# Reading the interface between a minibinder and an HD/PDEase domain

The target is an HD/PDEase domain-containing protein from Bacillales: MINTSFIIETTVEFVRKQMGEDSTGHDWYHVDRVRKNALLIAERERQGDLFIIEMAALLHDIPDEKLNSSVHEGQNKLSNFIEGIPLSADQALKIIEVINSISFRGGEKKPLSSIEAKIVQDADRLDALGAIGIARTFAFGGKKGQPIYHPDLTVREKMTIEEYRQGKSSSIHHFYEKLLLLKDLLNTDTAKMMAEERHRYMEEFLLQFYQEWNGQA

The starting design is a 68-residue minibinder: SNEELFNRFETLLNYLLLKVERGAFTEDEAVAALEEVLDNFGLTDDQFNFVVQSLRDMIQEYKEATGQ

Here is the predicted structure of the unmutated complex.
């Protein structure tokens, strides 16, 4: 108990230092919301090692290419941190396994290795939904120079790599390309229930958005 | 690809190498720990063997560089 509390505090300090200030919603506060979501899901599911879940949630973005000069630097940073704190070998390996499971890009989605990985992945996906998800989408789009909406563009499932690189998308298109699909990809019943309200809120937002866009509200 | 596969497991490989460098694991203990984790990822035999061999190669390079 005392040992795990110090490890968590040390990890929070490490993550806060690495994340810095980021206007696109990929910052310490995102990580902290993911941690909170993950612990809530674990409690409601009555499954998973809470320490492993909390540590994986805290660390999951550390190897991200956006935060590092190379993919190798990010992964080395993570391995050095984990080796340098007083974890048992079993704990360290499980945390790394969870992070690896949820960070795998692969076109072919593999089954997640553990309940902890399922919970942390759900927790991360939930932060892309609802009111926070809406705000993060437009912040990201703004930083990338994407327009808010462009009704002449098609949903990118049929977009070529060339069209994507030319910035032919919008923040509203991102809803249809990814965000409105996420609730059906969640692993746990708890996350599915949490996502229902967030998804409904996004649908209501889009309805109102189109009415205003068309001068009807 | 083998590069993508290495990159996927690079944190784990680096962690295990550090444990060997610091004398906490023997090479065989590090490989056994790696194999146990890899069983959870649904790898083909070729993929599995590649990642295991990557760890063995990394440990060998460390031993050669340090004279051990």

The site is mostly helical. The binder's first helix runs past target H72, Q75, S79 and E83 and meets the hydrophobic side chains of target L78, I82, L93 and I96. Its second helix and the following loop lie near target E97, N100 and S101.

Every structure and outcome here is computed, not measured. Each step mutates the parent sequence, meaning the best design so far.

## Step 1: E10V + F25L

Once E10V + F25L is in the sequence, predicted affinity is far lower. In the parent, binder E10 hydrogen-bonds to target H72 and rests against Q75, while binder F25 reaches from a loop to target A89. Valine cannot make that hydrogen bond, and leucine offers less surface than phenylalanine. Either change could matter, but the variant has no reliable pose to examine.

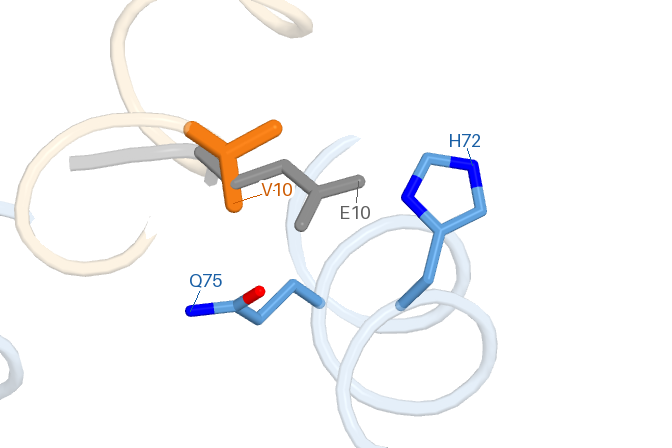
E10V beside target H72 and Q75, with the old side chain gray, the new one orange and target residues blue. The close-ups each come from a single predicted structure, whose polar contacts are dashed; a bond that most other predictions lack is treated as absent in the text.

## Step 2: N7E + K19M

In the N7E + K19M variant, predicted recognition of the target is about equal to the parent's. Binder E7 keeps the backbone hydrogen bond to target Q75 and adds contact with V71. Binder M19 gives up the lysine's salt bridge to target E83 and only grazes the surface. That bridge may be dispensable, or the new contact may offset its loss. The parent stays.

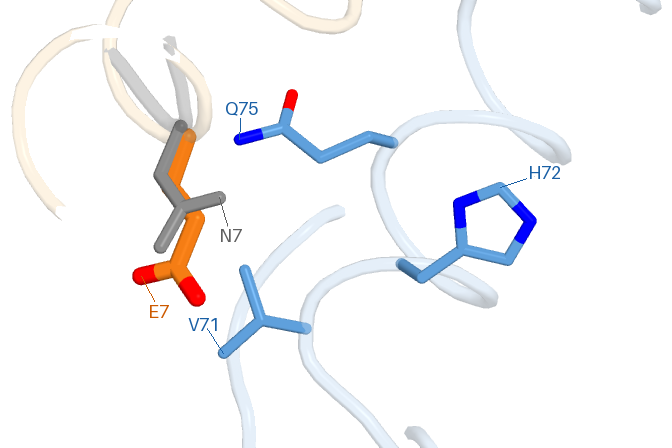
N7E with target V71, H72 and Q75.

## Step 3: L18N + N40D

The L18N + N40D variant is predicted to be much the weaker binder. Binder N40, in the second helix, hydrogen-bonds to target E97. Aspartate loses that bond and sets one negative charge beside another, a plausible cause of the drop. However, binder N18 also loses the leucine's contact with target N80, and the bridge from binder K19 to target E83 disappears, so the blame cannot be assigned cleanly.

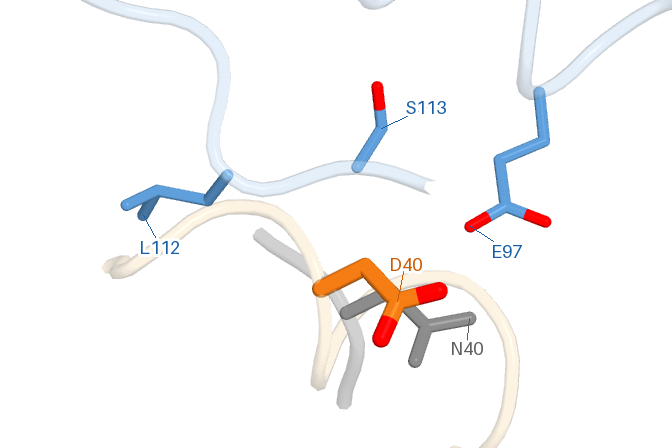
N40D with target E97, L112 and S113.

## Step 4: E10P + L16Y

Against the parent, E10P + L16Y is predicted to make a far poorer binder. No dependable pose emerges. Proline cannot replace the hydrogen bond from binder E10 to target H72, and it probably distorts the first helix because it lacks a backbone NH. Tyrosine also adds bulk where binder L16 just brushes target L93.

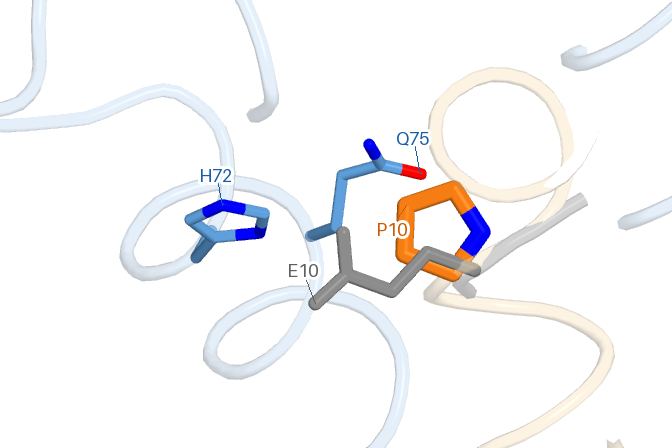
E10P overlaid on the parent's pose, with target H72 and Q75.

## Step 5: R8S + G42D

Scored against the parent, R8S + G42D has better predicted binding. Binder R8 lies against target F104, whereas the shorter serine merely skims N100. Binder position 42, in a loop, makes no lasting target contact as either glycine or aspartate. The contacts do not explain the gain. Both mutations enter the parent sequence.

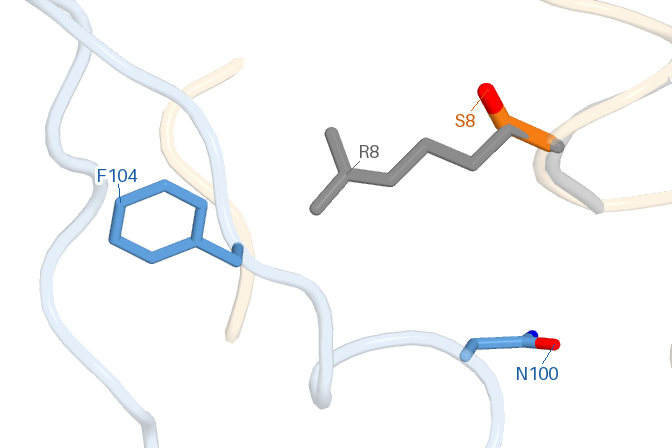
R8S with target N100 and F104.

## Step 6: T11D + K19M

With T11D + K19M in place, predicted affinity falls sharply. The model cannot settle on a pose. Binder T11 hydrogen-bonds to target Q75 and nestles against L78, S79 and I96, a partly hydrophobic spot where a carboxylate would be costly to bury. Since K19M was tolerated in step 2, T11D is the likelier cause.

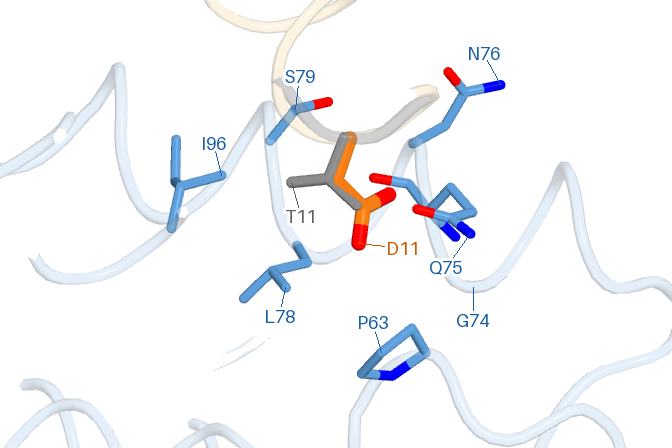
T11D overlaid on the parent's pose, with target residues including Q75, L78, S79 and I96.

## Step 7: K19Y + R22H

In the K19Y + R22H variant, predicted recognition is far poorer than in the parent. Binder K19 and R22 both form salt bridges with target E83. Tyrosine is neutral and histidine mostly so, and the variant cannot be placed with confidence. Together with step 2, this suggests that one bridge can be spared but not both, although the new rings may also fit badly.

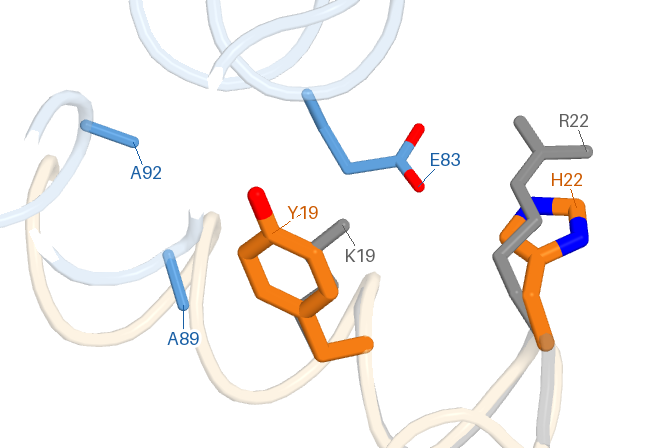
K19Y + R22H overlaid on the parent's pose, with target E83, A89 and A92.

## Step 8: E10T + T11A

The E10T + T11A variant is predicted to bind about as strongly as the parent. Binder T10 preserves the hydrogen bond to target H72, so this contact needs no negative charge. Binder A11 loses the side-chain bond to target Q75 and the contacts with S79 and I96, but keeps the backbone bond and still touches L78. The threonine hydroxyl at position 11 appears optional. Neither mutation is kept.

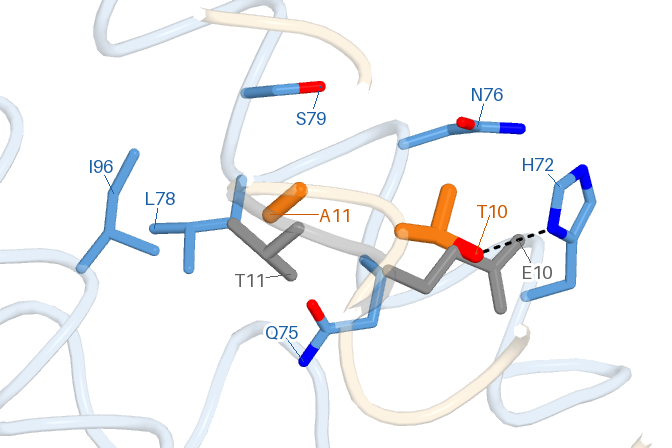
E10T + T11A with target H72, Q75, N76, L78, S79 and I96.

## Step 9: N14R + Y15F

N14R + Y15F is predicted to leave binding essentially unchanged. Binder R14 trades the asparagine's hydrogen bond to target N76 for simple contact. Binder F15 meets the same target residues as the tyrosine: I82, E83, A92, L93 and I96. This largely hydrophobic patch seems to need the ring more than the hydroxyl. The parent again stays.

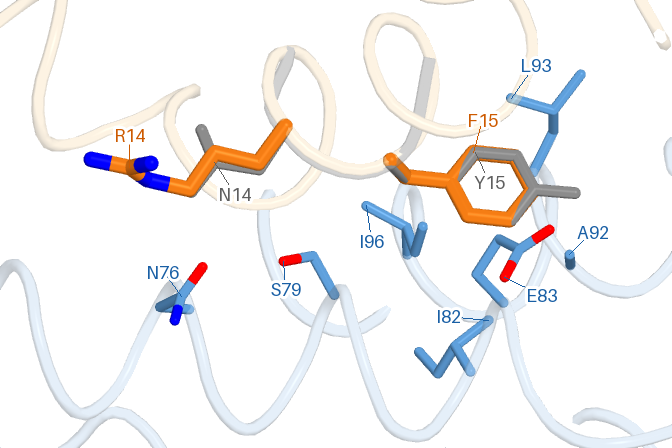
N14R + Y15F with target N76, S79, I82, E83, A92, L93 and I96.

## Step 10: E10W + T11A

When E10W + T11A is compared with the parent, its predicted binding comes out better. Binder W10 lies against target H72 and Q75 and hydrogen-bonds to N76, while A11 retains its backbone bond to target Q75. The glutamate's bond to target H72 is gone, but binder N7 now supplies one, and binder N14 gains another to target S79.

This variant differs from that of step 8 only at position 10, so tryptophan earns the credit when position 11 is alanine. Its indole offers both a broad face and a hydrogen-bond donor, which probably suits this polar surface. Both mutations are carried forward.

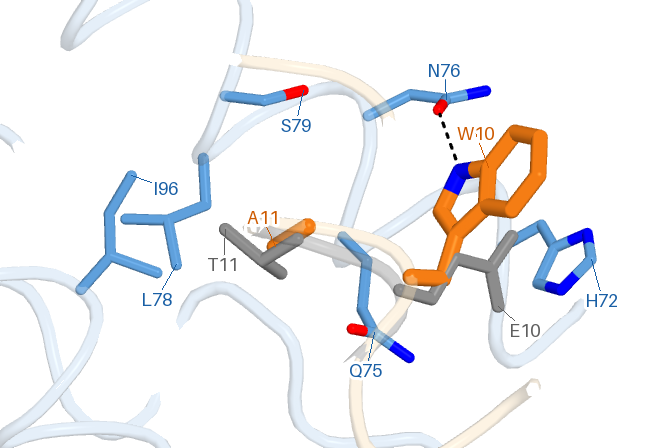
E10W + T11A with target H72, Q75, N76, L78, S79 and I96.

## Step 11: S8Q + L18K

Once S8Q + L18K is introduced, predicted affinity is higher. Binder Q8 reaches target F104, which serine does not. Binder K18 loses the leucine's contact with target N80 but stays against E83, where a positive charge should be welcome even though no salt bridge is seen. Nearby, binder N7 and W10 lose backbone bonds to target Q75, while W10 gains packing with target N76. Neither mutation is tested alone, and both join the parent sequence.

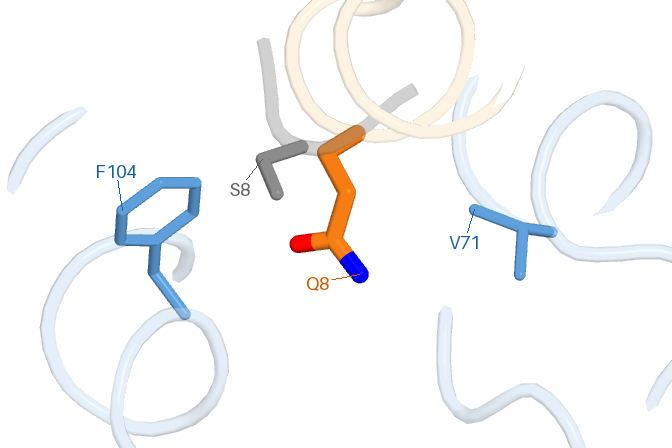
S8Q with target V71 and F104.

## Step 12: Q8L + L12Q

In the Q8L + L12Q variant, predicted recognition is much poorer. Binder L8 still contacts target F104. Binder Q12 gains a hydrogen bond to target N100 and presses against I96, which the leucine only brushes, while binder Y15 loses I96. A polar amide may be unwelcome beside this hydrophobic patch, or may displace the ring. A new hydrogen bond does not guarantee a better design.

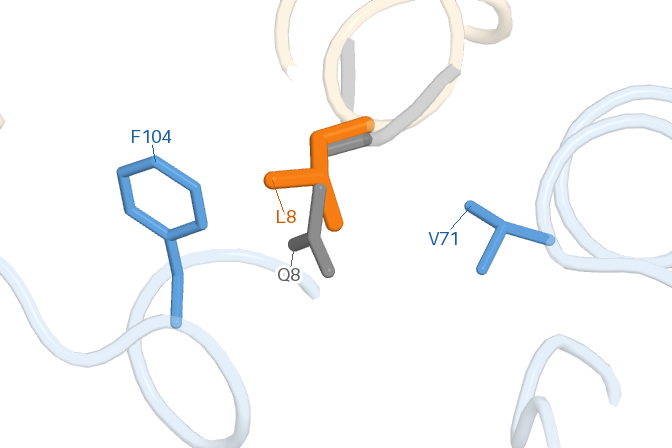
Q8L with target V71 and F104.

## Step 13: L16N + F25L

The L16N + F25L variant is predicted to bind far more weakly than the parent. Binder N16 all but loses the leucine's contact with target L93, and binder L25 no longer holds target A89. Two hydrophobic contacts thus fade together. F25L also appears in the large drop of step 1, which makes it suspect without isolating it.

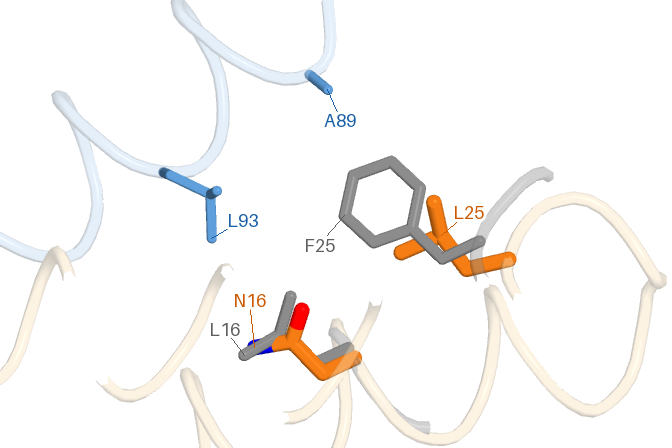
L16N + F25L with target A89 and L93.

## Step 14: W10N + F41T

Against the parent, W10N + F41T is predicted to give a much poorer binder. No trustworthy pose is found. Binder W10 spans target H72, Q75 and N76, and binder F41 spans target E97, N100, S101 and F104. Small polar side chains probably cannot cover these surfaces. Because a small residue at position 10 was tolerated in step 8, the loss of F41 may weigh heavily.

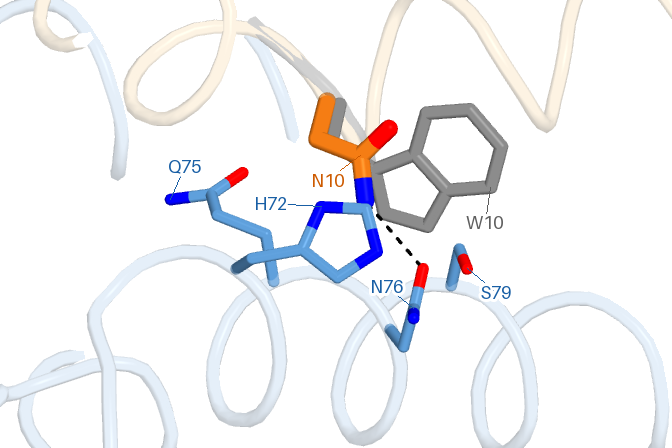
W10N with target H72, Q75, N76 and S79.

## Step 15: A11R + L43A

Scored against the parent, A11R + L43A has far worse predicted binding. Its placement on the target is uncertain. Binder A11 fits closely against target Q75, L78 and S79, where a long, charged arginine probably lacks room. Shortening binder L43, in the loop, would also be expected to remove its contact with target F104.

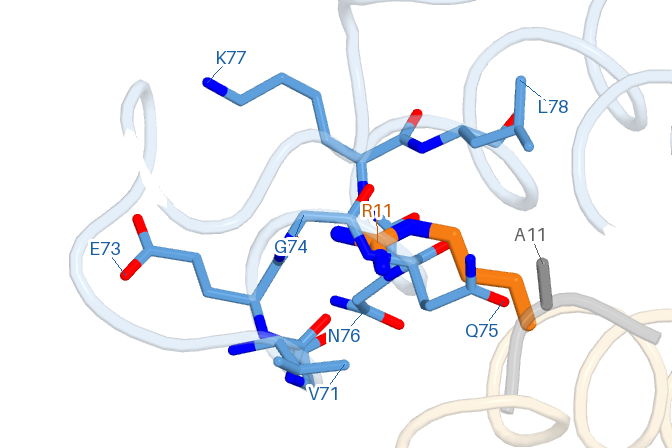
A11R overlaid on the parent's pose, with target residues including H72, Q75, N76 and L78.

## What the predictions favor

The best design comes from step 11: SNEELFNQFWALLNYLLKKVERGAFTEDEAVAALEEVLDNFDLTDDQFNFVVQSLRDMIQEYKEATGQ

It differs from the start by R8Q + E10W + T11A + L18K + G42D, and its predicted binding is far better, with a confidently modelled interface.

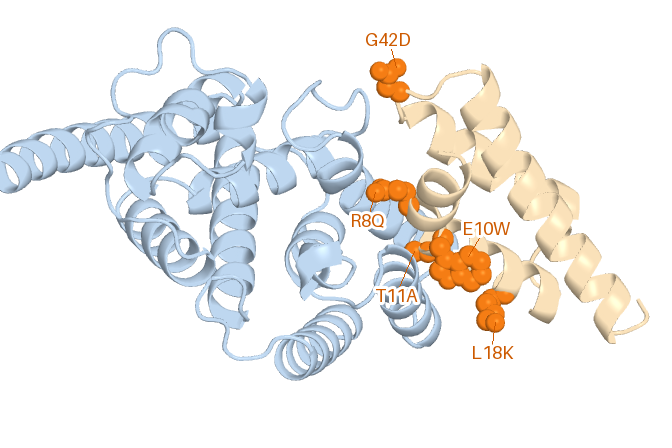
The final complex, with the target pale blue, the binder pale orange and side chains that differ from the start as orange spheres.

Since mutations come in pairs, most position-by-position lessons are inferences. The predictions favor three aromatic anchors on the binder: tryptophan at 10 against target H72, Q75 and N76; tyrosine or phenylalanine at 15 on the patch around target I82, L93 and I96; and phenylalanine at 41 beside target N100 and F104. Binder position 11 is best kept small and uncharged, as alanine or threonine.

Around these anchors, the models favor hydrophobic residues at binder L12, L16, F25 and L43. They also favor positive charge near target E83, supplied by binder R22 and K18, and a neutral hydrogen-bonding partner for target E97, supplied by binder N40.

The changes to avoid, according to these predictions, are charge at binder position 11, an acid facing target E97, proline within the first helix, loss of both salt bridges to target E83, and small or polar replacements for the binder's hydrophobic contacts.